# Edits to a nanobody against ribosomal protein uS19

Target, bacterial small ribosomal subunit protein uS19: MSDTKTNKGFVEERLLGRILEMNRKGEKKLVKTWSRRSYVVEEMVGHTIAIHNGKTHVPVYISKAMVGHRLGEFALTRNFHGHTVPTARTSALR

Starting nanobody (VHH): DVQLQASGGGSVQAGGSLRLSCVASQNIFSKFTMGWYRQVPGSQRERVALIWRGIIEYAGSVEGRFTISRDNAKNSIYLQMNNLKPEDSAVYYCRAIRRFLYWGQGTQVTVSS

Co-folded model of the target and the binder:
């Protein structure tokens, strides 16, 4: 059996469930989450997820290149020029 | 922790069929999101099919040709692949998620024209 940490990533059950329901319905509503530690999975691609950064929820569009990274990597907490493509609406939502 | 063992891959001519199986080391069960993914060298893994509770979804490229099913008593999911095409050639992986994401070992599917 492989090491549990080698092939294992956390994905919050409620977040994934909400994404799966929207995919079934063909919906792309904004999803708020506090789960910075959840990994991005392919089912999330094309959704906008508002990720809490300790102060506010930052809307982040999920692209295919983000799969395998944690959601928290894309919410601006220390370096707003990191892996995210800033959306014009991030500031407006504050 | 969940261990997943995928099997049933092989070589087949275009138009043929294969059935993949994925057996879990423990009850994988009504609350898990289960799925089949595939990867061609040089590309990211892509979703083929998933099953979550009563919801089943397919990639558009396989809809109507592939069928995912679940047998909770055998801790297994299956992928029946019909009318196979060369573009279906890939390593196929099963995946389980509830709170943690688990991947199985891949099984190779090769479709020749």
């Amino acid at each position: 059996m492989s090491d549990t940490k080698t092939n294992k990533g956390f994905v919050e059950e409620r977040l994934l469930g909400r994404i799966l329901e929207m995919n079934r319905k063909g919906e792309k509503k904004l999803v708020k989450t506090w789960s910075r530690r959840s990994y991005v999975v392919e089912e999330m691609v094309g959704h906008t997820i508002a990720i809490h950064n300790g102060k506010t929820h930052v809307p982040v569009y999920i692209s295919k290149a983000m799969v395998g990274h944690r959601l928290g990597e894309f919410a601006l907490t220390r370096n707003f020029h990191g892996h995210t493509v800033p959306t014009a609406r991030t500031s407006a939502l504050r | 922790d969940v261990q997943l063992q995928a099997s049933g891959g092989g070589s087949v001519q275009a138009g043929g069929s294969l059935r993949l199986s994925c057996v879990a080391s423990q009850n994988i069960f009504s609350k898990f999101t289960m799925g089949w993914y595939r990867q061609v060298p040089g590309s990211q893994r892509e979703r083929v099919a998933l099953i979550w509770r009563g919801i089943i979804e397919y990639a558009g490229s396989v809809e109507g040709r592939f069928t995912i099913s679940r047998d909770n008593a055998k801790n297994s999911i299956y992928l029946q692949m019909n009318n196979l095409k060369p573009e279906d050639s890939a390593v196929y992986y099963c995946r389980a998620i509830r709170r943690f994401l688990y991947w199985g070992q891949g099984t190779q599917v090769t479709v020749s024209s």

The site on the target includes a loop from K8 to V11, a helical stretch from E13 to R24, and a patch where V41 adjoins the acidic E42 and E43. Numbering is sequential along each chain, with no antibody scheme applied.

All structures and outcomes here are computed, not measured. Each variant is built on the best design so far, the incumbent, and compared with it.

## Y102E

With Y102E applied, predicted binding is reduced. The binder's Y102, in CDR3, has no steady target contact, and the variant cannot be placed confidently. The contacts do not explain the loss.

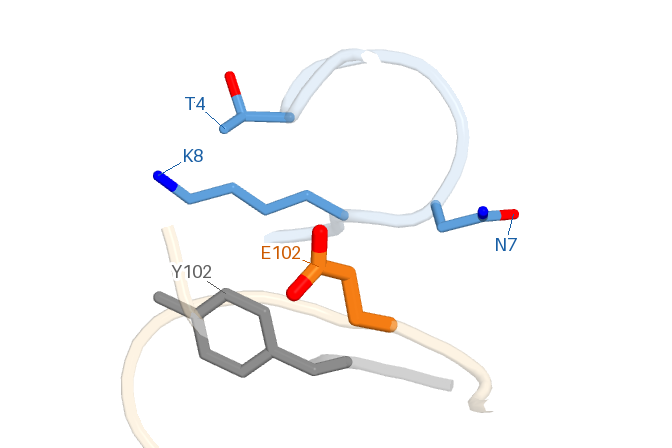
Y102E laid onto the incumbent's pose near target T4, N7 and K8, with the old side chain gray, the new one orange and the target blue. These views use one predicted model apiece and draw its polar contacts as dashes; a bond that most other predictions lack is treated as absent in the text.

## F100S

F100S seems to hurt predicted binding. The binder's F100, in CDR3, rests against target F10, while the serine variant has no reliable pose. A small polar side chain probably cannot replace the contact between aromatic rings.

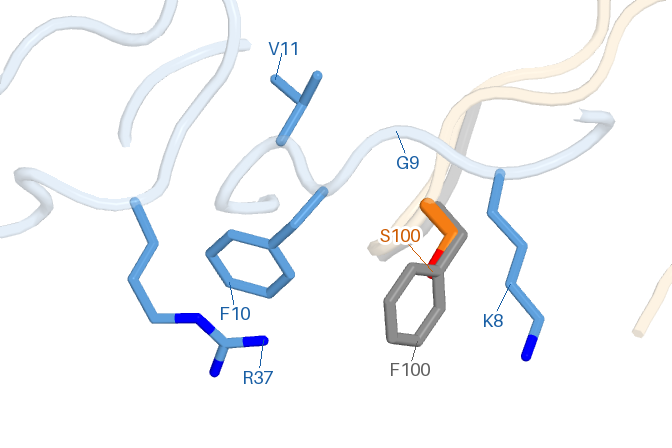
F100S with target K8, G9, F10, V11 and R37.

## L50A

Applied to the incumbent, L50A is predicted to disfavor binding. The CDR2 leucine lies against target E43. The alanine variant's pose is uncertain, but a lone methyl group may leave that space unfilled.

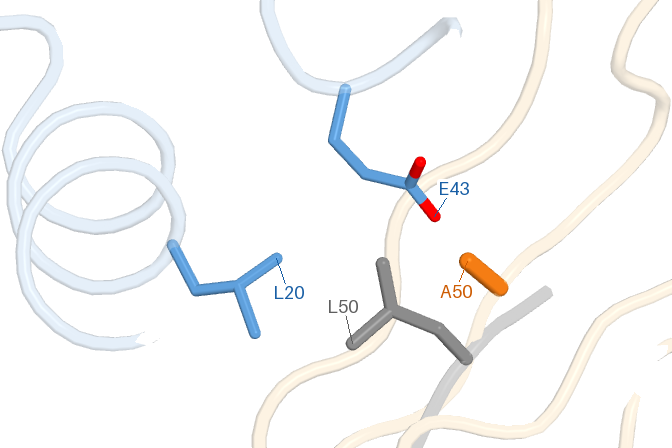
L50A with target L20 and E43.

## F100E

The calculations indicate that F100E disfavors complex formation, and no dependable pose emerges. Glutamate is longer than serine but charged, so it too presumably makes a poor partner for the nonpolar ring of target F10.

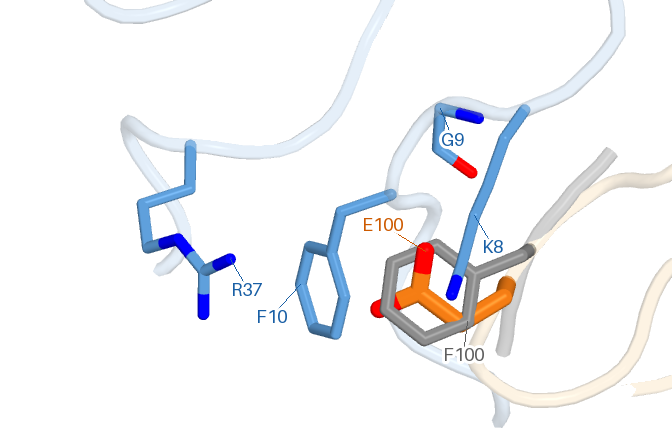
F100E with target K8, G9, F10 and R37.

## R95M

The prediction for R95M is poorer binding. The binder's R95, in CDR3, forms a salt bridge with target E43. Methionine keeps much of the length but has no charge to offer that acid, a likely cost, though the variant's pose is unresolved.

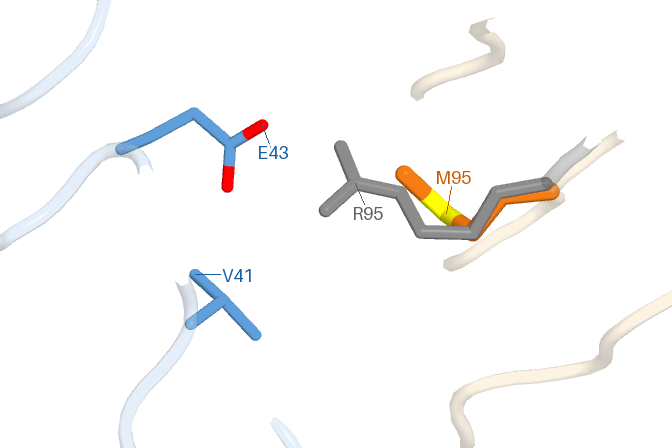
R95M with target V41 and E43.

## E57D

With E57D, predicted affinity falls. The binder's E57, in CDR2, only grazes target L20, N23 and R24. Aspartate keeps the charge with less reach, but such faint contacts and an uncertain variant pose leave the cause open.

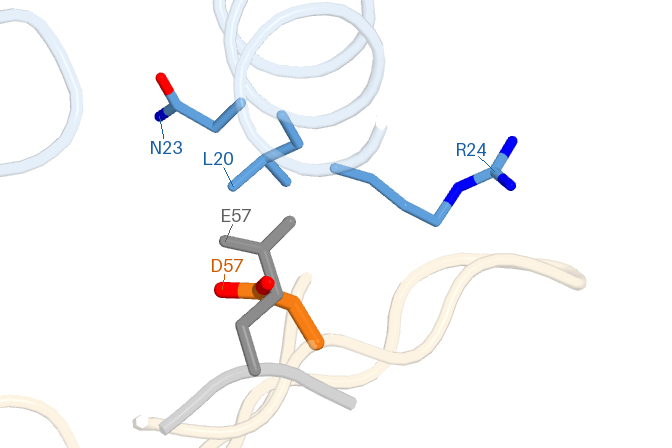
E57D with target L20, N23 and R24.

## F100G

Binding is expected to weaken with F100G, which also lacks a credible pose. Glycine leaves no side chain to meet target F10 and may loosen CDR3. Serine, glutamate and glycine all lack the large nonpolar ring, the simplest explanation for their shared result.

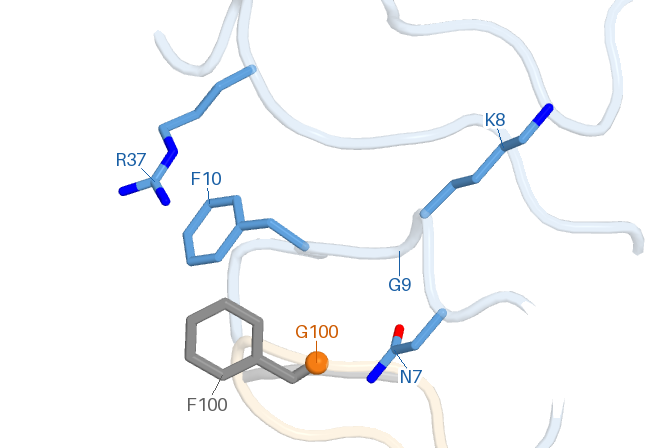
F100G with target N7, K8, G9, F10 and R37.

## R95K

R95K appears to hurt modelled binding, and its placement is unclear. Lysine keeps the positive charge, so charge alone seems insufficient. Pairing with target E43 may need arginine's longer reach and flat guanidinium group.

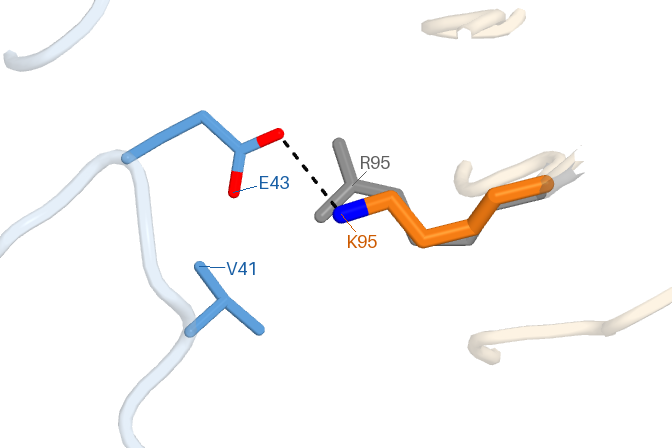
R95K with target V41 and E43.

## W52F

On the incumbent, W52F disfavors predicted binding. The CDR2 tryptophan covers target G17, L20 and E21, where the glycine leaves room for a broad ring on the helix. Phenylalanine may cover too little of it, though no trustworthy pose confirms this.

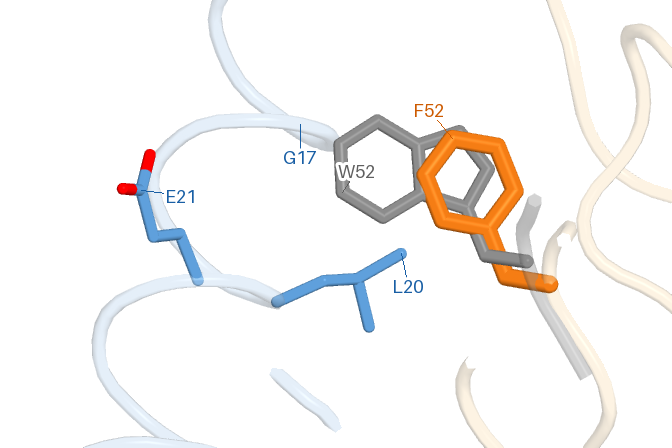
W52F with target G17, L20 and E21.

## R95N

R95N is computed to work against complex formation and leaves the pose unsettled. Asparagine can hydrogen bond, but is short and neutral. Together with methionine and lysine, it suggests that target E43 calls for both the charge and the shape of arginine.

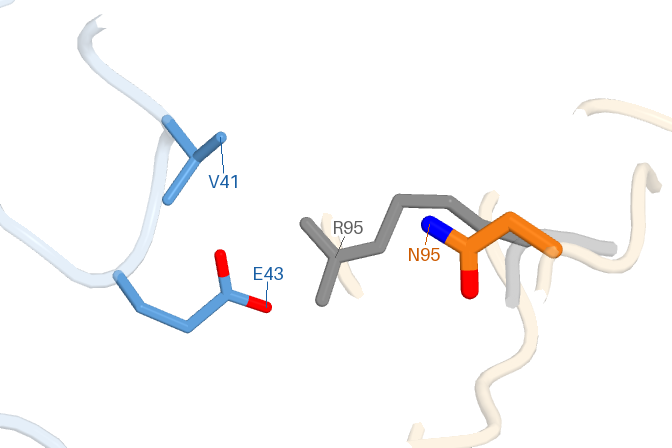
R95N with target V41 and E43.

## R98P

The verdict on R98P is poorer predicted binding, with no firm pose. The binder's R98, in CDR3, lies along target E13 and forms a salt bridge with it. Proline cannot supply that pairing and may also distort the loop.

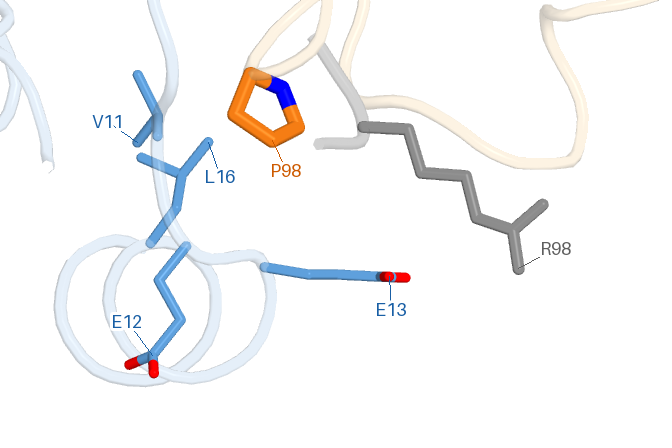
R98P laid onto the incumbent's pose near target V11, E12, E13 and L16.

## I97V

With I97V, computed affinity drops. The binder's I97, in CDR3, nestles against the hydrophobic target residues V11 and L16. The variant's placement is uncertain, but losing a single carbon may be enough to loosen that fit.

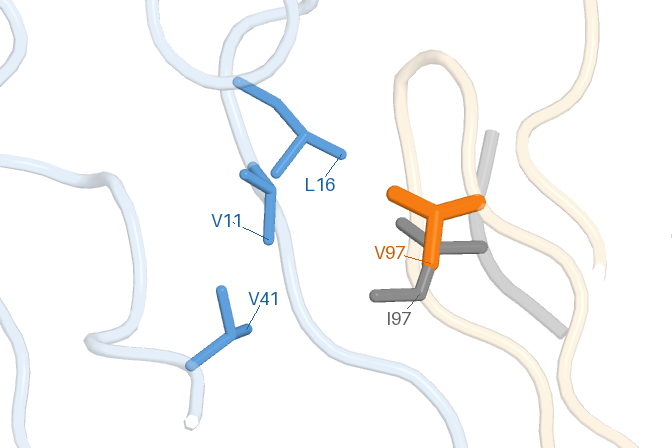
I97V with target V11, L16 and V41.

## R98T

With R98T applied, modelled binding is reduced and the pose is again in doubt. Threonine spares the backbone proline's constraint, yet also fares worse than arginine. The shared cause is probably the missing long, positive partner for target E13.

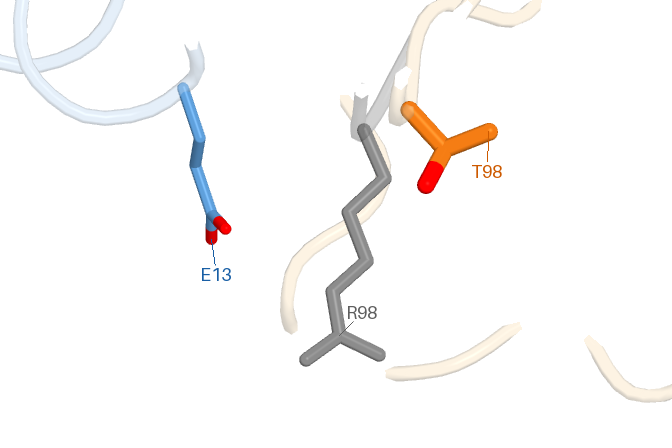
R98T with target E13.

## G54D

G54D seems to help predicted binding. The CDR2 glycine has no steady target contact, whereas aspartate forms a salt bridge with target R24. The binder's neighboring I55 also gains contact with target E21. The new charge pair plausibly anchors CDR2 on the helix, and G54D is carried forward.

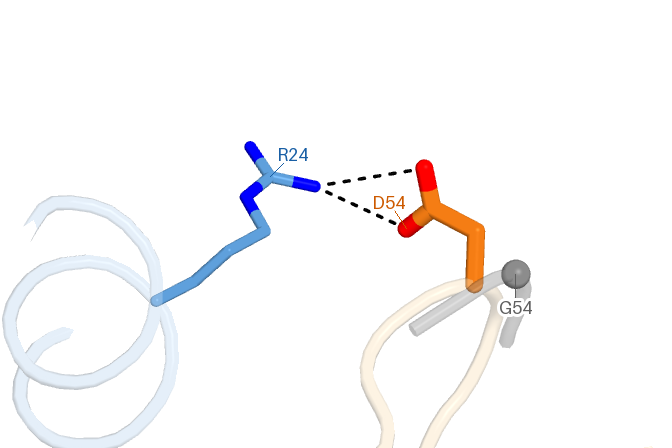
G54D with target R24.

## L101T

Applied to the incumbent, which now carries G54D, L101T strongly disfavors predicted binding. The binder's L101, in CDR3, makes a backbone-to-backbone hydrogen bond with target G9. Threonine could in principle keep that bond, but gives no convincing pose. Its smaller, polar side chain may suit these surroundings poorly.

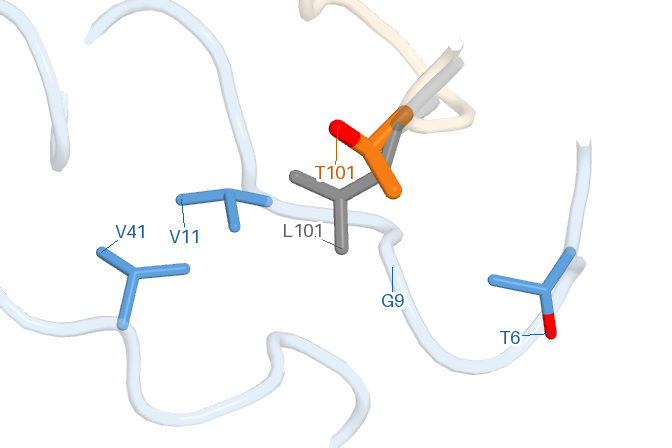
L101T with target T6, G9, V11 and V41.

## L50F

The calculations indicate that L50F sharply disfavors complex formation. In the incumbent, the binder's L50 touches target L20 as well as E43, while the variant has no reliable pose. Since alanine also loses, the space is probably leucine-sized, and a rigid ring may crowd it.

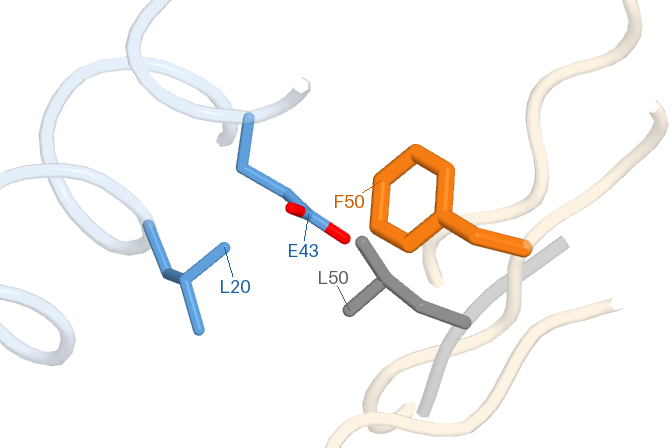
L50F with target L20 and E43.

## K31N

The prediction for K31N is improved binding. Neither lysine nor asparagine at this CDR1 position makes steady contact with the target, so the contacts do not explain the gain. K31N joins G54D in the incumbent.

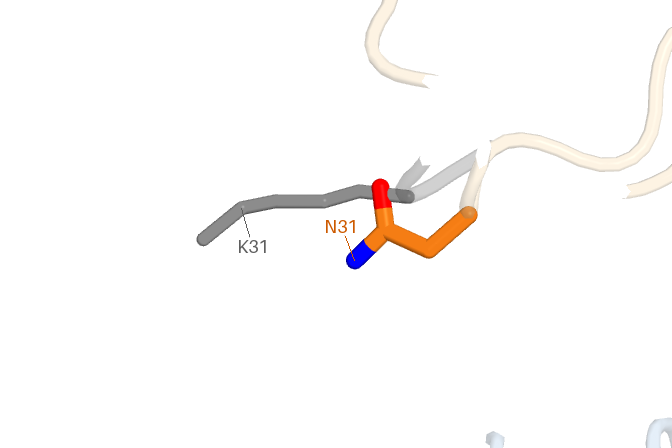
K31N, with no target residue close enough to be drawn.

## W52H

With W52H, expected affinity falls. Histidine retains the contact with target L20 but loses those that tryptophan makes with G17 and E21. This fits the phenylalanine result and suggests that a single ring is too small to span this face of the helix.

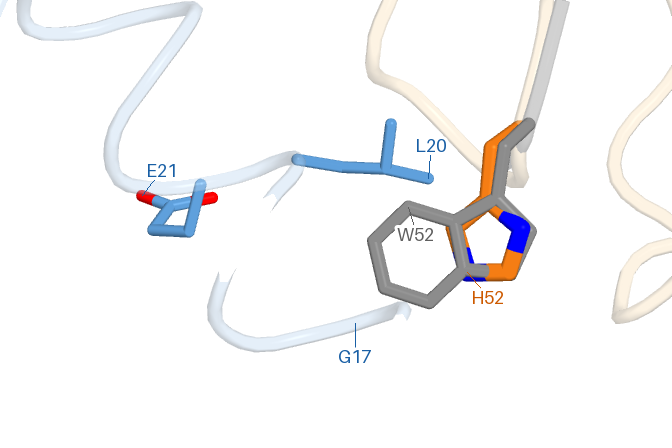
W52H with target G17, L20 and E21.

## L101I

With L101I applied, predicted binding is enhanced. Isoleucine keeps the backbone hydrogen bond to target G9 and adds close contact with G9 and V11. Threonine also branches at the beta carbon, so the benefit likely depends on nonpolar bulk in this shape, not on branching alone. L101I is kept.

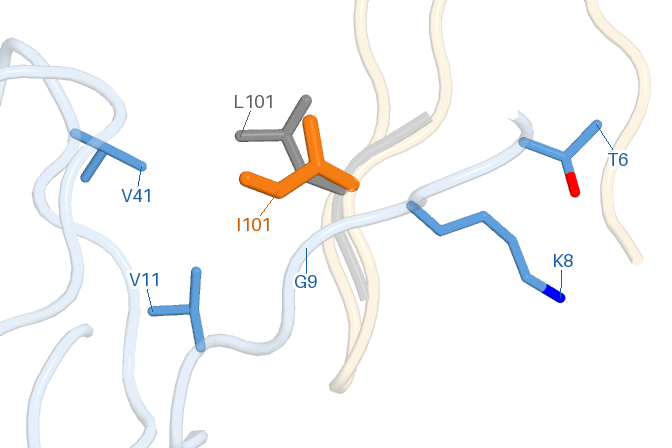
L101I with target T6, K8, G9, V11 and V41.

## The design with K31N, G54D and L101I

The best design overall carries these three edits and is predicted to bind far better than the start, although its modelled interface is only moderately confident.

Final sequence: DVQLQASGGGSVQAGGSLRLSCVASQNIFSNFTMGWYRQVPGSQRERVALIWRDIIEYAGSVEGRFTISRDNAKNSIYLQMNNLKPEDSAVYYCRAIRRFIYWGQGTQVTVSS

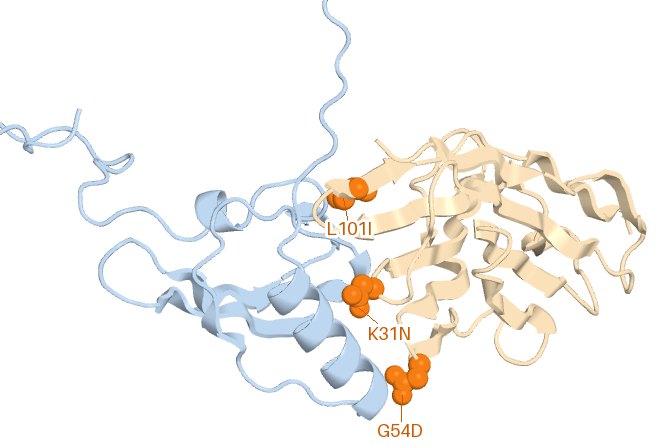
The final complex, with the target pale blue, the binder pale orange and the side chains that differ from the start as orange spheres.

## What the predictions favor against uS19

Along the target's K8 to V11 loop, the predictions favor backbone pairing supported by hydrophobic side chains. The binder's R99 and I101 hydrogen bond to the backbone of target V11 and G9. The binder does best with phenylalanine at 100 against target F10, isoleucine at 97 against V11 and L16, and isoleucine at 101 against G9 and V11.

On the helix, they favor tryptophan at binder position 52, spanning target G17, L20 and E21, and leucine at 50, between target L20 and E43. Glutamate is preferred to aspartate at 57, and in the final model it reaches the backbone of target R24.

Charges do best when matched to a specific partner: binder R95 with target E43, R98 with E13, and D54 with R24. The binder's framework Y37 and R47 also engage target E43 in the final model, but neither is tested by an edit. Asparagine at 31 and tyrosine at 102 are favored for reasons the contacts do not reveal.

The predictions argue against smaller rings at 52, small or polar residues at 100, threonine at 101, alanine or phenylalanine at 50, and replacing the arginines at 95 and 98. Even the conservative R95K, I97V and E57D lose ground. Most losing variants lack a confident pose, so the structural reasons for avoiding them remain inferences.